# Mutating an antibody against a DUF4286 family protein

The target is a DUF4286 family protein: MIIYNETYVVEASAEAEWLQWMRQEHIPAAMATGYFNSHKILEVVDSPNEGVTYCIQYLTDDMTKYYLFRDRHVHHLHTRHHQQFENRYVLFNSIMKTLN

The starting antibody Fv, with each chain numbered sequentially: VH: EVQLVQSGAEVKKPGSSVKVSCKASGYTFSDYTMSWVRQAPGQGLEWMGEIVSLLDTTYYAQKFQGRVTITADESTSTAYMELSSLRSEDTAVYYCARGPIFDSPVLDYWGQGTLVTVSS VL: NFMLTQPHSVSESPGKTVTISCTRSSGSIKYFEVQWYQQRPGSAPTTVIYRDKNRPSGVPDRFSGSIDSSSNSASLTISGLKTEDEADYYCQSLANGSPDLVFGGGTKLTVL

Every structure and outcome here reflects a prediction model's view of the interface, not a laboratory measurement.

(1) For binding to the target, heavy-chain p.Glu50Ser + p.Leu55Gln + light-chain p.Asn96Phe is predicted to be harmful. Heavy-chain Glu50 forms a salt bridge with target Arg72, which a short, neutral serine cannot replace. There are gains: heavy-chain Gln55 hydrogen-bonds to target Arg70, and light-chain Phe96 lies against target Ala32, Thr33 and Gly34. The lost charge pair may outweigh them, though the mutations are not tested separately.

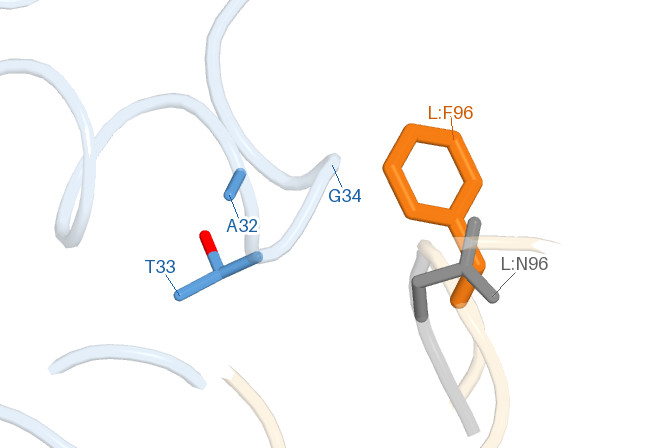
Light-chain p.Asn96Phe beside target Ala32, Thr33 and Gly34, with the old side chain in gray, the new one in orange and target residues in blue. Dashes in these pictures mark polar contacts in a single prediction; the text counts only contacts that most of the models share.

(2) There is reason to expect that light-chain p.Tyr31Met makes binding weaker. In CDR-L1, the tyrosine covers Pro28, Ala29 and Ala32 on a target helix, while methionine keeps only the Ala29 contact. A broad ring probably suits this patch of small, nonpolar side chains better than a narrow, flexible chain does.

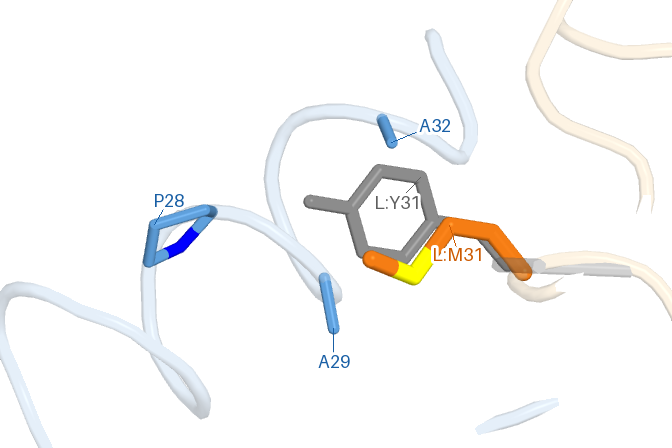
Light-chain p.Tyr31Met with target Pro28, Ala29 and Ala32.

(3) If heavy-chain p.Glu50Asp + light-chain p.Gly97Arg + p.Pro99Leu is tested, it is predicted to come out far behind the running best. All three original residues engage the target: heavy-chain Glu50 pairs with its Arg72, light-chain Gly97 bonds to its Thr33 backbone, and light-chain Pro99 meets its Leu68 and Arg72. The variant cannot be placed reliably on the target, so there are no new contacts to read. A shorter acid and a bulkier CDR-L3 are both plausible causes.

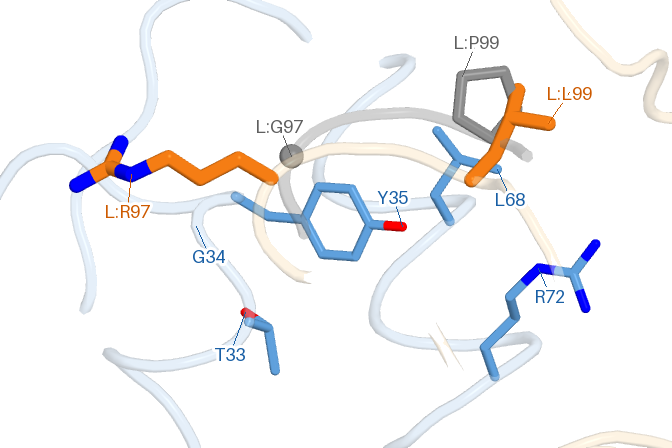
Light-chain p.Gly97Arg + p.Pro99Leu with target Thr33, Gly34, Tyr35, Leu68 and Arg72.

(4) The heavy-chain p.Tyr59Ser variant is modelled as about equal to the running best in binding. This CDR-H2 tyrosine rests on target Leu68 and hydrogen-bonds to target Asp71, whereas serine only grazes Leu68. Those contacts look useful but appear to be dispensable. The starting design remains the running best.

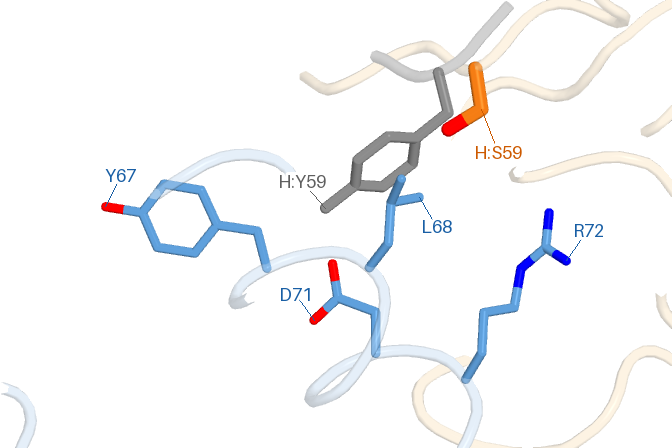
Heavy-chain p.Tyr59Ser with target Tyr67, Leu68, Asp71 and Arg72.

(5) For predicted binding, light-chain p.Asn96Asp is inconsequential. Asparagine and aspartate are similar in shape, and both just brush target Ala32 and Thr33. A negative charge seems to be tolerated at this edge of CDR-L3, but it finds no partner and is not kept.

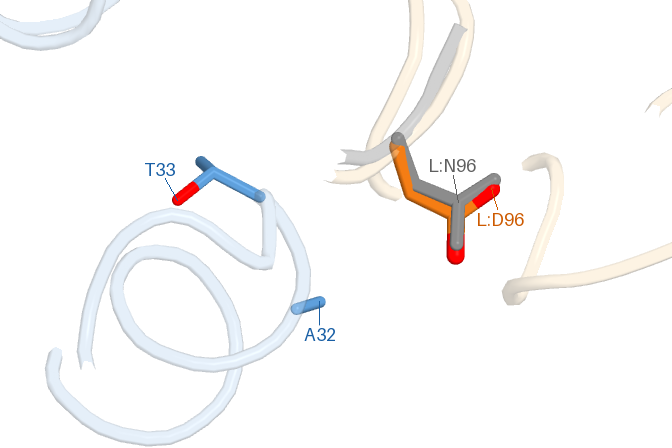
Light-chain p.Asn96Asp with target Ala32 and Thr33.

(6) Light-chain p.Gly97Ile is expected to weaken binding. Isoleucine keeps the backbone hydrogen bond to target Thr33 and adds packing against target Gly34, while heavy-chain Phe102 loses its backbone bond to target Asp71. Glycine can adopt conformations that are difficult for a branched residue, so strain in CDR-L3 is one possible explanation.

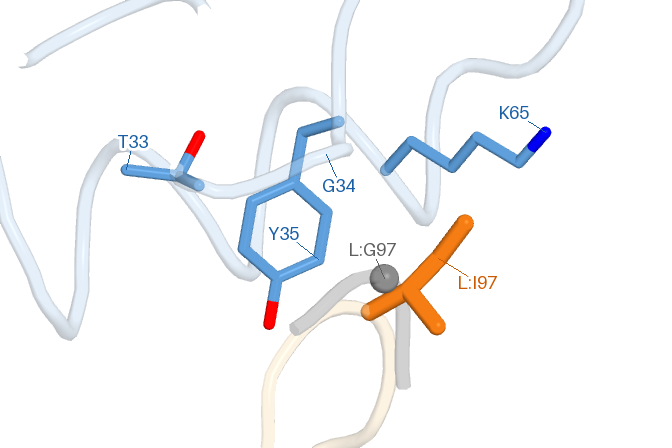
Light-chain p.Gly97Ile with target Thr33, Gly34, Tyr35 and Lys65.

(7) Heavy-chain p.Ile101Leu should, by prediction, come out ahead of the running best. The CDR-H3 isoleucine has only a glancing contact with target Asp71, and leucine has no lasting contact at all. The backbone bond between heavy-chain Phe102 and target Asp71 disappears here too, so its loss alone is unlikely to explain the previous result. The contacts do not account for the gain. Leu101 is carried forward.

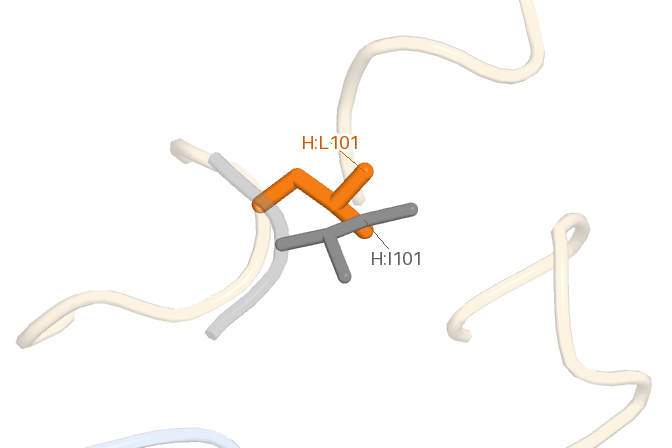
Heavy-chain p.Ile101Leu, with no target residue near enough to draw.

(8) The light-chain p.Asn96Val variant is computed to bind much like the new running best. Valine skims target Gly34 as well as Ala32 and Thr33, and heavy-chain Tyr59 stops packing against target Tyr67. Such light contact probably buries too little of the valine to matter. The mutation is set aside.

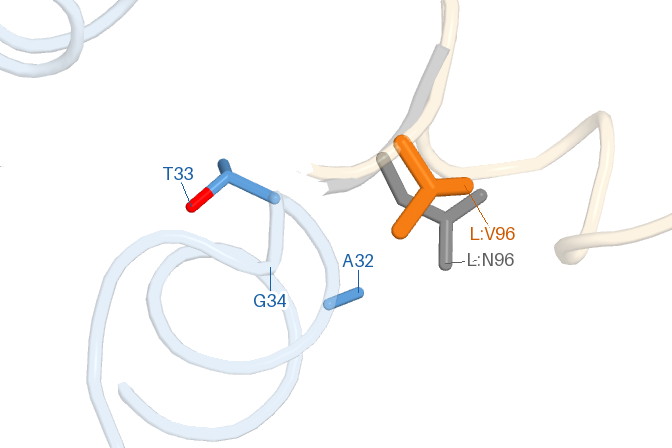
Light-chain p.Asn96Val with target Ala32, Thr33 and Gly34.

(9) For binding to the target, heavy-chain p.Val52Asn is predicted to be beneficial. Neither residue at this CDR-H2 position contacts the target consistently. The difference appears in CDR-H3, where heavy-chain Asp103 gains hydrogen bonds to target His75 and to the backbone of target His76. Asparagine may act indirectly, by changing how the neighbouring loop sits. It joins the running best.

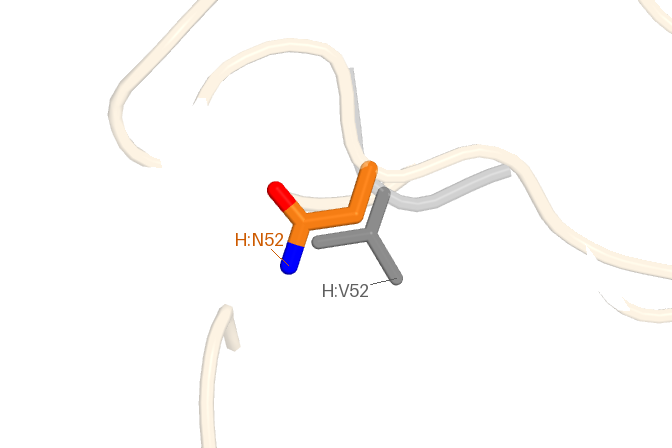
Heavy-chain p.Val52Asn, with no target residue close enough to show.

(10) There is reason to expect weaker binding from light-chain p.Asp100Arg. Both the old and new CDR-L3 residues make only marginal contact with target Arg72, so direct contacts say little. Charge acts over a distance, however, and turning a negative residue positive near that arginine could replace attraction with repulsion.

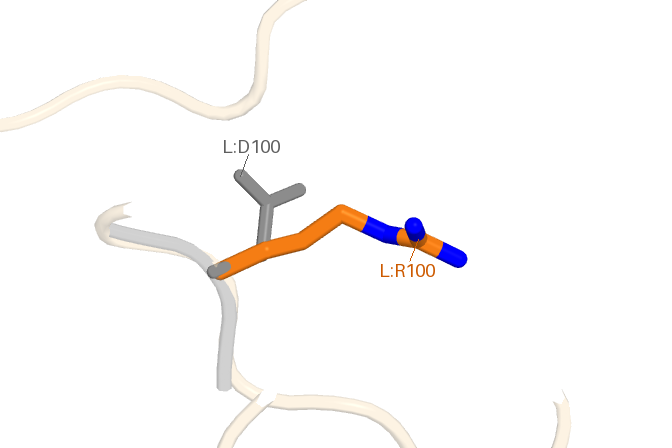
Light-chain p.Asp100Arg, with no target residue within drawing range.

(11) If heavy-chain p.Leu55Tyr + light-chain p.Glu33Asp + p.Asn96Val is tested, it is expected to finish ahead of the running best. Heavy-chain position 55 gives up faint contacts with target Arg70 and Asp71, and light-chain position 33 gives up what is by now a faint one with target His76. Light-chain Val96 again skims target Ala32, Thr33 and Gly34. These contacts do not explain the improvement. Valine alone makes little difference in variant 8, which points to the other mutations or to the combination. All three are kept.

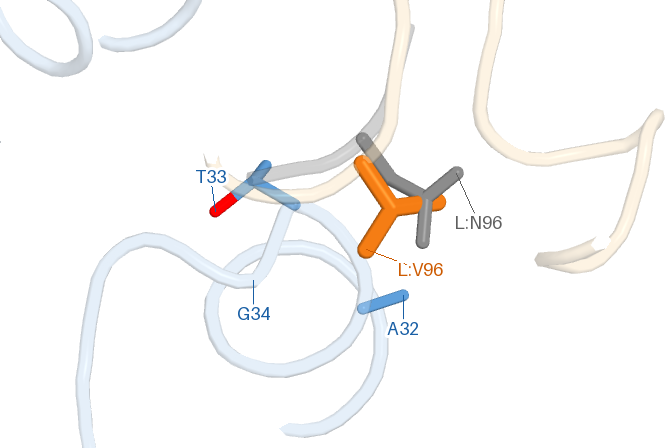
Light-chain p.Asn96Val next to target Ala32, Thr33 and Gly34.

(12) The heavy-chain p.Leu101Ile + light-chain p.Val96Thr + p.Pro99Ser variant is about level with the running best in predicted binding. Light-chain Thr96 keeps valine's slight contacts. Light-chain Ser99, like proline, sits against target Leu68 and hydrogen-bonds through its backbone to target Arg72, so these contacts do not require the ring. Undoing the heavy-chain mutation from variant 7 has no clear net cost, although the other changes could be masking one. The running best is unchanged.

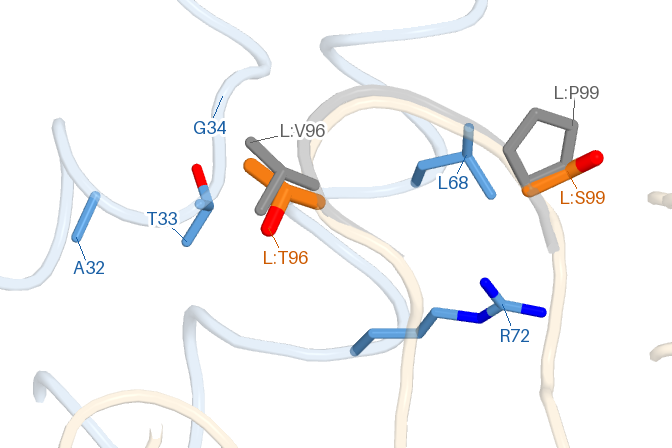
Light-chain p.Val96Thr + p.Pro99Ser with target Ala32, Thr33, Gly34, Leu68 and Arg72.

(13) For modelled binding, heavy-chain p.Thr33Val + p.Thr58Glu + light-chain p.Ser28Lys is harmful. None of these positions holds a stable contact with the target, before or after. Heavy-chain Tyr59 loses its packing against target Tyr67, but that also happens in variant 8 without a penalty. The contacts leave this result unexplained, and altered loop shape or charge is only a guess.

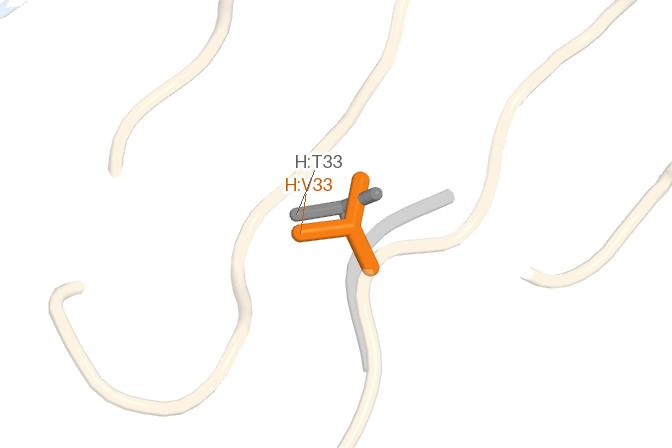
Heavy-chain p.Thr33Val, with no target residue near enough to appear.

(14) Heavy-chain p.Met34Ile + p.Pro105Gly + light-chain p.Lys53Ser is expected to make binding weaker. Only heavy-chain Pro105 has a steady contact, pressing against target Arg72, and glycine hardly reaches that residue. Heavy-chain Asp103 also loses its hydrogen bonds to target His75 and His76, although light-chain Asp33 gains a bond and packing with that His76. Replacing rigid proline with flexible glycine may loosen CDR-H3, but the other two mutations could contribute.

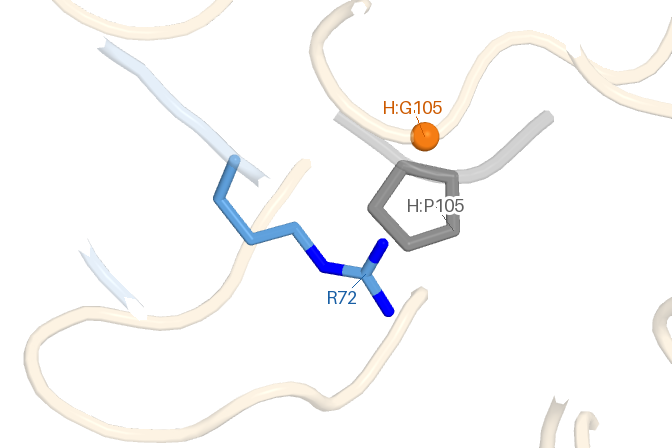
Heavy-chain p.Pro105Gly with target Arg72.

(15) If light-chain p.Tyr31Asn is tested, the prediction is that it falls behind the running best. Of target Pro28, Ala29 and Ala32, the small, polar asparagine retains only Ala32. As with methionine, covering less of this nonpolar patch is the likely cost.

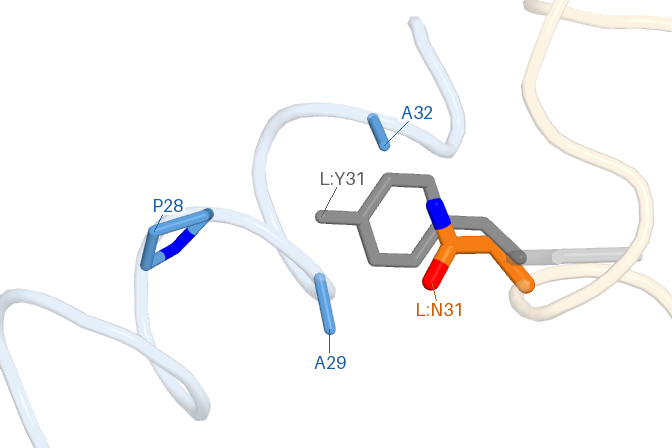
Light-chain p.Tyr31Asn with target Pro28, Ala29 and Ala32.

The best design overall carries heavy-chain p.Val52Asn + p.Leu55Tyr + p.Ile101Leu and light-chain p.Glu33Asp + p.Asn96Val. It is predicted to bind far better than the starting antibody, and its interface is modelled with confidence.

Its sequence: VH: EVQLVQSGAEVKKPGSSVKVSCKASGYTFSDYTMSWVRQAPGQGLEWMGEINSLYDTTYYAQKFQGRVTITADESTSTAYMELSSLRSEDTAVYYCARGPLFDSPVLDYWGQGTLVTVSS VL: NFMLTQPHSVSESPGKTVTISCTRSSGSIKYFDVQWYQQRPGSAPTTVIYRDKNRPSGVPDRFSGSIDSSSNSASLTISGLKTEDEADYYCQSLAVGSPDLVFGGGTKLTVL

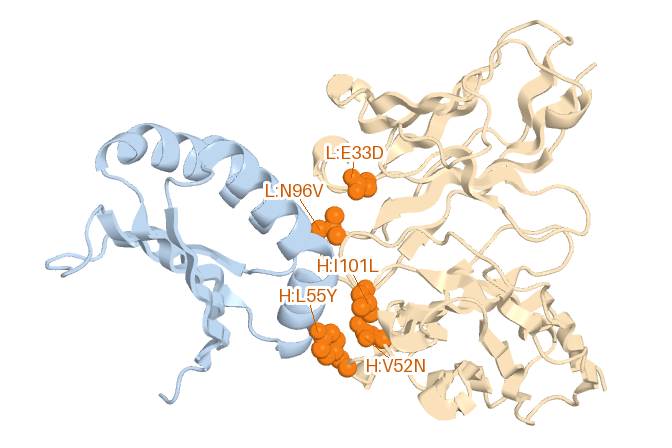
The final complex, with the target in pale blue, the antibody in pale orange and side chains that differ from the start as orange spheres.

The predictions favor a binder that surrounds target Arg72. Heavy-chain Glu50 supplies the opposite charge, heavy-chain Pro105 and light-chain Leu94 provide packing, and heavy-chain Ser104 and light-chain Pro99 add backbone hydrogen bonds. Nearby, heavy-chain Asp103 makes polar contacts with target Asp71, His75 and His76. On the target's other contact patch, the predictions favor a broad aromatic side chain at light-chain position 31, covering target Pro28, Ala29 and Ala32, and glycine at light-chain position 97, beside target Thr33.

They argue against shrinking light-chain Tyr31, adding bulk at light-chain Gly97 or placing a positive charge at light-chain position 100. Heavy-chain Glu50 and Pro105 also look worth preserving, though that evidence comes from combined mutations. Heavy-chain position 59 tolerates serine, and light-chain position 96 accepts several small side chains. The predicted gains come from keeping the central contacts while adjusting residues with little or no direct contact, most clearly heavy-chain Asn52 and Leu101.